# Tuning a helical minibinder against Legionella TrbH

The binder covered a patch of strands and loops on TrbH, a conjugal transfer protein from Legionella, where hydrophobic side chains lay among arginines and lysines. Two helices of the 71-residue minibinder made the contacts.

Target sequence: MMKNLVLVLMLLSLSACTSMRYGNVSQMSEKSTEFIVKESLIRLVSLYPPAKTKLAIVRPRDNFGLKLIKALRQSGYSVSEGSNAKGAINFFYVMDAPIQNKLYRVTLYLGSKTLTRAYSIKKGTLRPLGLWTRQE

Starting binder: SIREALERAKEEFLRVMIVLIKRHDALVDAIEDASSDDAAAVARAKRQLRRLNEIFSRKQENYDQIERLLQ

All structures and outcomes here were computed, and none was checked by experiment. Each variant was made from the working design, meaning the best binder up to that point, and compared with it.

## 1. I18F and Q60L

Ile18 in helix 1 rested on target Ile99, while Gln60 in helix 2 grazed target Arg105, Thr116, Ala118 and Thr133. My guess from the prediction is that I18F with Q60L greatly weakened binding. Phe18 additionally reached target Lys102, and Leu60 settled on target Ala118. Extra bulk or lost polarity may have hurt, but neither swap was isolated.

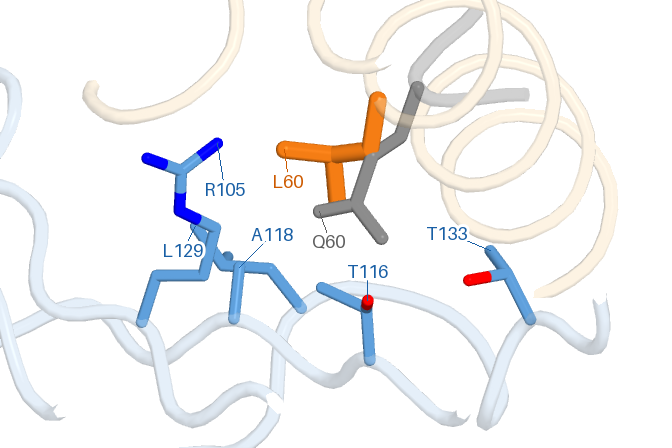
Q60L near target Arg105, Thr116 and Ala118, with the old side chain gray, the new one orange and target residues blue. Here and below, any dashes link polar atoms that lie close in one sampled model; only those that persist from model to model count as bonds in the text.

## 2. I21W and E67D

Ile21 in helix 1 touched target Leu103 and Leu129, and Glu67 in helix 2 paired with target Arg105. Per the model, I21W with E67D probably impaired recognition severely. No reliable pose emerged. Tryptophan may have been too large, or aspartate too short.

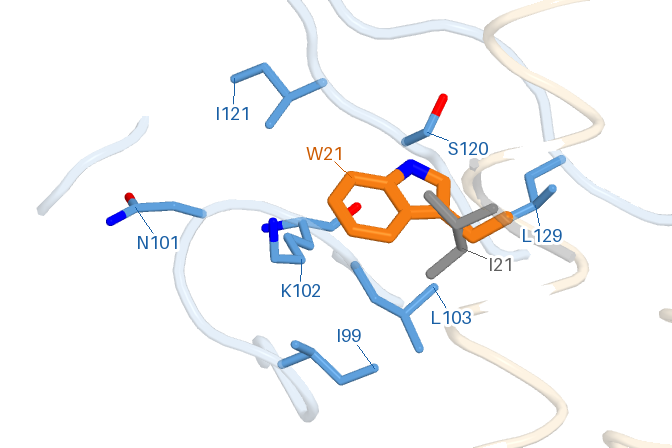
I21W laid onto the earlier pose, near target Leu103 and Leu129.

## 3. E61Q and Q65R

In helix 2, Glu61 lay against target Thr133, and Gln65 had no lasting target contact. Versus the working design, this variant was predicted to be the stronger binder, and both swaps were kept. Gln61 still touched target Thr133 and Arg65 found no steady partner, so the contacts did not explain the gain.

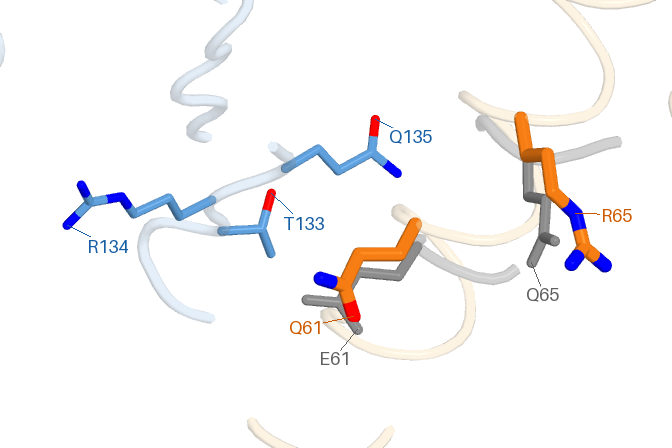
E61Q and Q65R with target Thr133, Arg134 and Gln135.

## 4. S57A

Ser57 in helix 2 hydrogen-bonded to the backbone of target Leu131. S57A was expected to improve binding and joined the working design. Alanine made a nonpolar contact with the same leucine. Its stronger helix preference and lower cost of burial may have outweighed the lost bond.

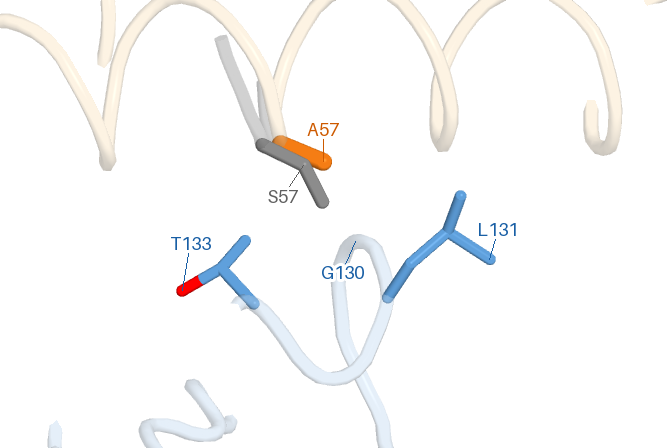
S57A beside target Gly130, Leu131 and Thr133.

## 5. H24Q and V28Y

In helix 1, His24 bonded to the backbone of target Pro128 and touched target Leu129, while Val28 leaned on target Arg127. Going by the model, my guess is that the swaps left binding about unchanged, and neither was kept.

Both new residues preserved those contacts, and Gln24 added a hydrogen bond to target Ser120. However, binder Asp25 lost its bond to that serine and binder Asp29 its salt bridge to target Arg127, perhaps cancelling any benefit.

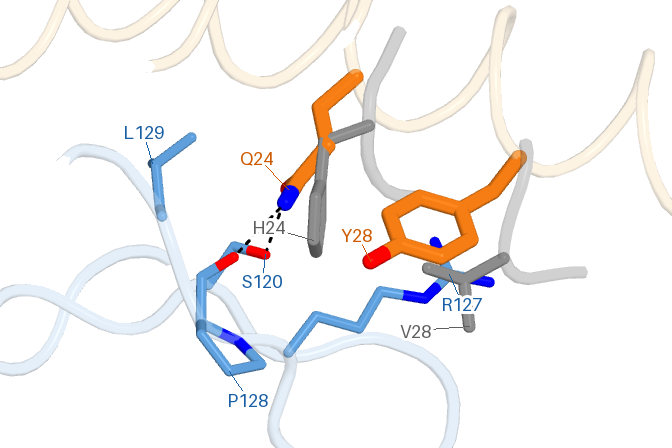
H24Q and V28Y with target Ser120, Arg127, Pro128 and Leu129.

## 6. D64N

Asp64 in helix 2 formed a salt bridge with target Arg105. Per the model, D64N probably left recognition intact, and it was not adopted. Asparagine hydrogen-bonded to the same arginine, suggesting that a neutral polar partner sufficed.

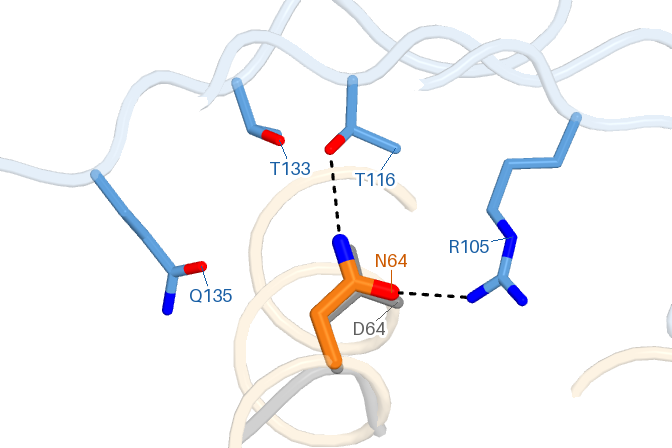
D64N near target Arg105 and Thr116.

## 7. L14F

Leu14 in helix 1 sat against Ile99 in a target loop. The L14F variant was predicted to bind far more weakly than the working design. Phe14 touched target Pro98 as well as Ile99, and binder Gln60 now pressed on target Thr116. The ring may have shifted the binder into a poorer fit despite the added contacts.

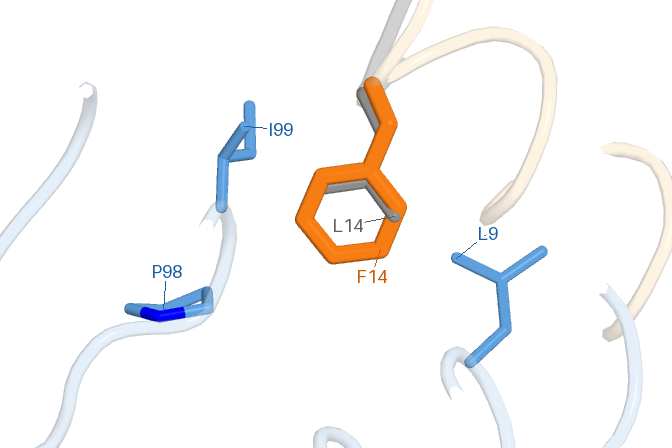
L14F near target Pro98 and Ile99, with the old binder laid onto the new pose.

## 8. K22D

Lys22 in helix 1 had no steady partner on the target. K22D was expected to leave binding as it was, so lysine stayed. Asp22 formed a salt bridge with target Lys102, which binder Ile18 now also touched. Exposed ion pairs often barely repay the cost of shedding water, which may have applied here.

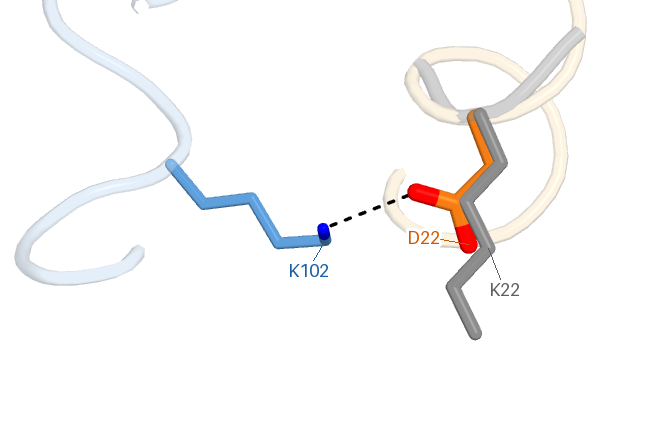
K22D with target Lys102.

## 9. V28W and S35E

Val28 touched target Arg127, while Ser35 in the binder's loop made no consistent contact. I would guess from the prediction that these swaps made little difference to binding, and both were left out. Trp28 extended to target Pro128, and Glu35 remained unengaged. Position 28 seemed to have room for bulk without needing it.

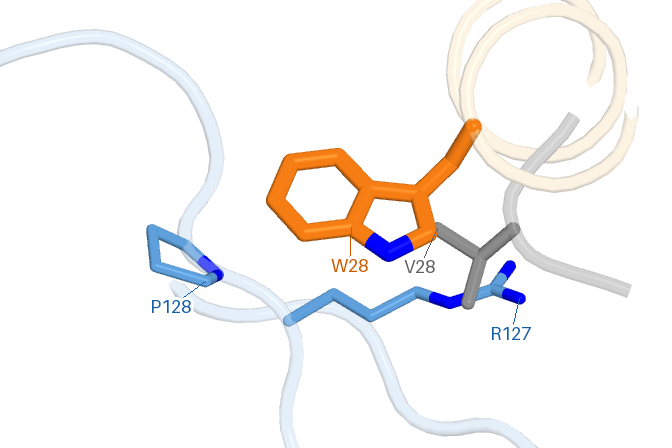
V28W with target Arg127 and Pro128.

## 10. I18S and I21T

Ile18 contacted target Ile99, and Ile21 lay on target Leu103 and Leu129. Per the model, I18S with I21T probably enhanced recognition, and both entered the working design.

Ser18 only brushed target Ile99, while Thr21 kept the contact with target Leu129. Smaller side chains may have let helix 1 sit more comfortably. That would fit the poor showing of the variants with aromatics here, although neither swap can take the credit alone.

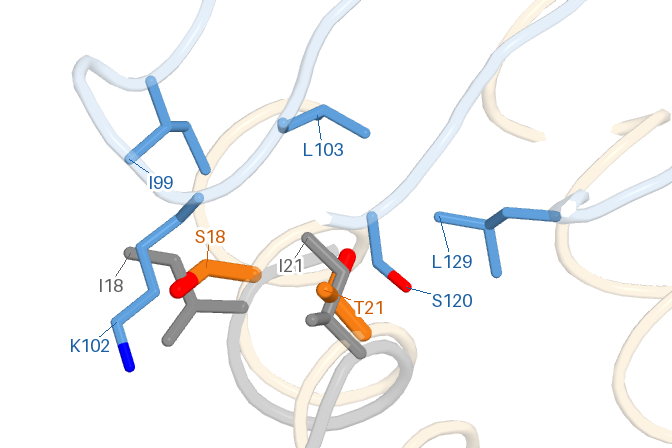
I18S and I21T near target Ile99, Leu103 and Leu129.

## 11. D64N

In the updated working design, Asp64 still paired with target Arg105. The D64N variant was predicted to be an equally good binder, and aspartate stayed. A hydrogen bond again replaced the salt bridge, apparently an even trade.

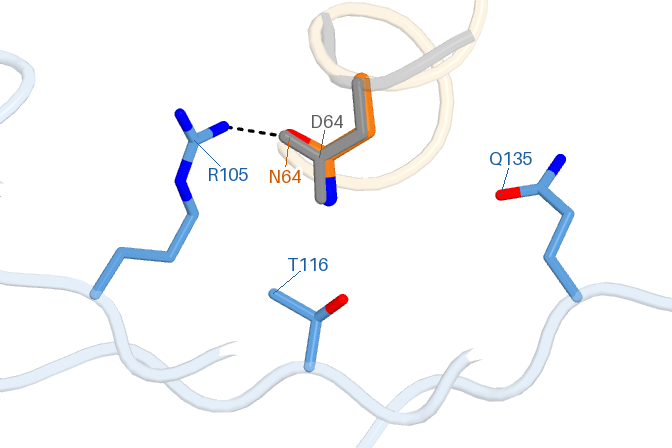
D64N with target Arg105, Thr116 and Gln135.

## 12. A40G

Ala40 in helix 2 had no regular contact with the target. A40G was expected to weaken binding sharply, and the binder could not be placed with confidence. Flexible glycine may have destabilized the helix that carried much of the interface.

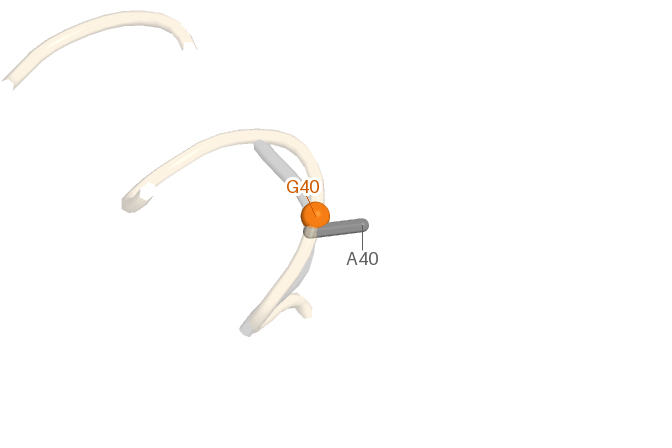
A40G laid onto the earlier pose, with no target residue close enough to draw.

## 13. K22D and V28W

Lys22 lacked a stable target contact, and Val28 rested on target Arg127. My guess from the model is that combining these swaps left binding much the same, and neither was retained. Asp22 paired with target Lys102, and Trp28 added target Pro128. As before, these extra contacts seemed to be worth little.

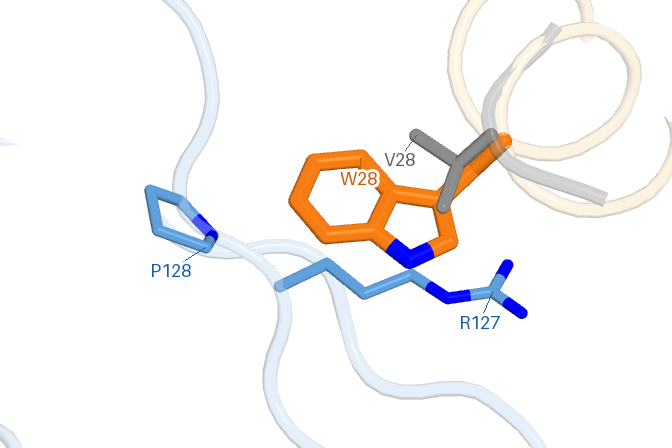
V28W beside target Arg127 and Pro128.

## 14. E7Q and D64N

Glu7 in helix 1 had no persistent target partner, while Asp64 bridged to target Arg105. Per the model, neutralizing both probably preserved recognition, and the working design stood. Gln7 stayed unengaged, Asn64 hydrogen-bonded to the arginine, and binder Gln61 lost its contact with target Thr133. Neither charge appeared essential.

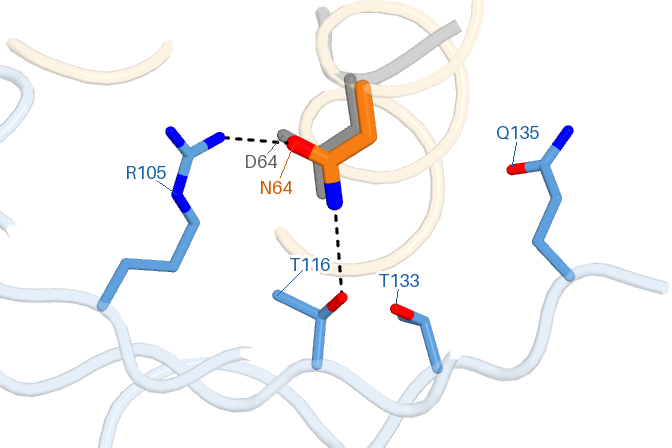
D64N near target Arg105 and Thr133.

## 15. Q60M

Gln60 skimmed target Arg105, Thr116, Arg117, Ala118 and Leu131. Versus the working design, Q60M was predicted to give a much weaker binder. Its pose was uncertain. This partly polar patch may prefer an amide to a hydrophobic side chain, which would also fit the variant containing Q60L.

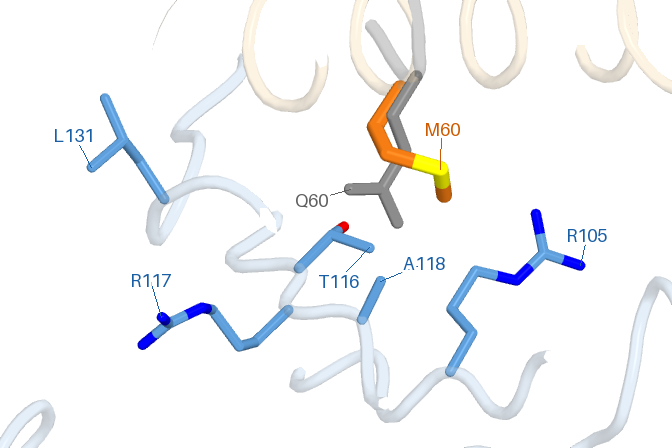
Q60M laid onto the earlier pose, near target Arg105, Thr116 and Ala118.

## 16. Y63R and E67A

Tyr63 in helix 2 lightly touched target Pro98 and Arg105, and Glu67 paired with that arginine. Y63R with E67A was expected to weaken binding greatly. There was no dependable pose to inspect, but removing an acid and adding a positive charge beside an arginine could have caused repulsion.

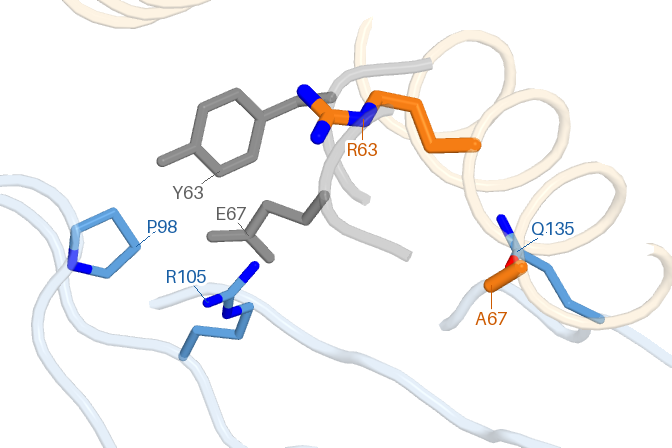
Y63R and E67A laid onto the earlier pose, near target Pro98 and Arg105.

## 17. A57S and Y63K

Ala57 sat on target Leu131, and Tyr63 grazed target Pro98 and Arg105. My reading of the prediction is that these swaps cost a great deal of binding. The binder's placement was unclear. Serine undid an earlier gain, and lysine may have been repelled by target Arg105.

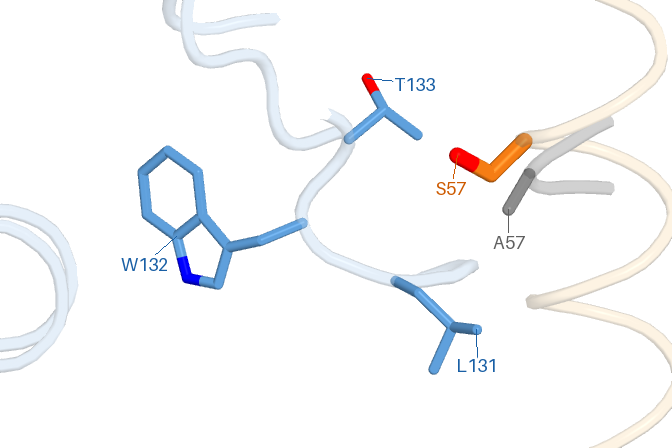
A57S laid onto the earlier pose, beside target Leu131, Trp132 and Thr133.

## 18. T21I and E32M

In helix 1, Thr21 touched target Leu129, and Glu32 formed a salt bridge with target Arg127. Per the model, T21I with E32M probably impaired recognition badly. No trustworthy pose resulted. The restored bulk, the missing charge or both could have been responsible.

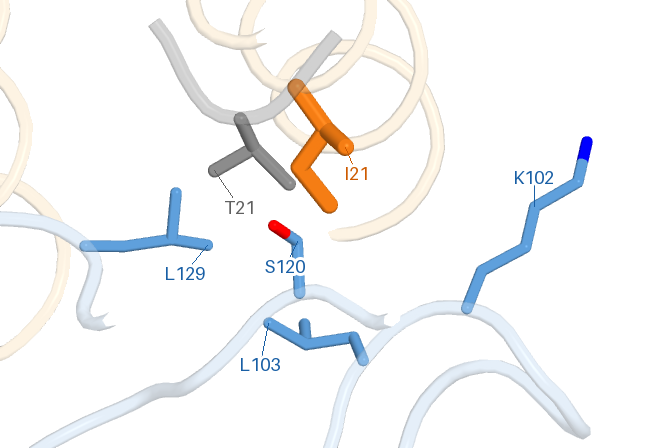
T21I near target Leu103, Ser120 and Leu129.

## 19. D25Q

Asp25 in helix 1 hydrogen-bonded to target Ser120 and paired with target Arg127. Versus the working design, D25Q was modelled as by far the weaker binder, with no well-defined pose. Longer and uncharged, glutamine probably could not fill both roles.

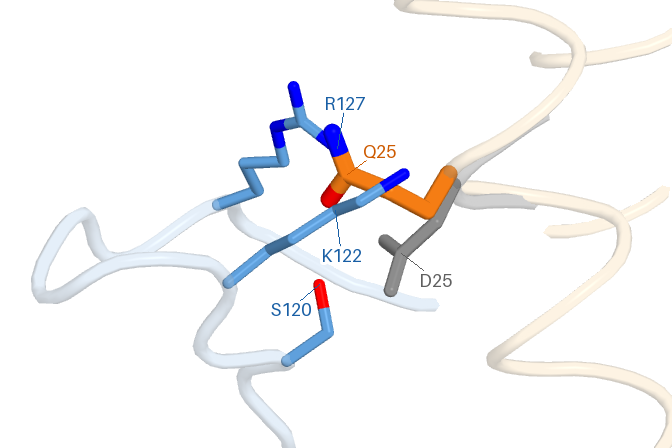
D25Q laid onto the earlier pose, near target Ser120, Lys122 and Arg127.

## What TrbH wants from a binder

The best design carried I18S, I21T, S57A, E61Q and Q65R. It was predicted to bind far better than the start, with a confidently modelled interface.

Final binder: SIREALERAKEEFLRVMSVLTKRHDALVDAIEDASSDDAAAVARAKRQLRRLNEIFARKQQNYDRIERLLQ

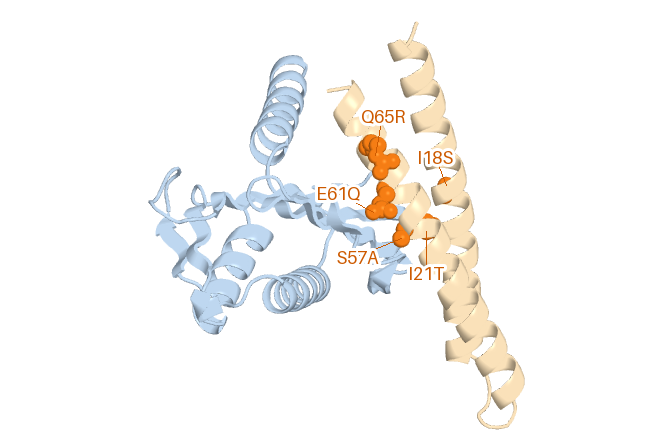
The final complex, with the target pale blue, the binder pale orange and side chains that differ from the start as orange spheres.

The predictions favored a compact hydrophobic center flanked by acids. Binder Phe56 covered target Leu103, Ala118, Leu129 and Gly130, with further nonpolar contacts from binder Leu14 and Met17, while binder His24 and Asn53 bonded to the target's backbone. Positions 17, 53 and 56 were never varied, so their importance was inferred from contacts alone.

Binder Asp25, Asp29 and Glu32 surrounded target Arg127, and binder Asp64 and Glu67 faced target Arg105. Position 64 tolerated asparagine. Variants that altered 25, 32 or 67 fared much worse, though only 25 was changed alone.

Elsewhere on the binder, the predictions favored alanine at 57, small polar residues at 18 and 21 together, glutamine at 60, and Gln61 together with Arg65. They argued against phenylalanine at 14 and glycine at 40 and, on the evidence of paired swaps, against aromatics at 18 or 21 and positive charges at 63. Extra contacts from 22 and 28 brought no predicted gain.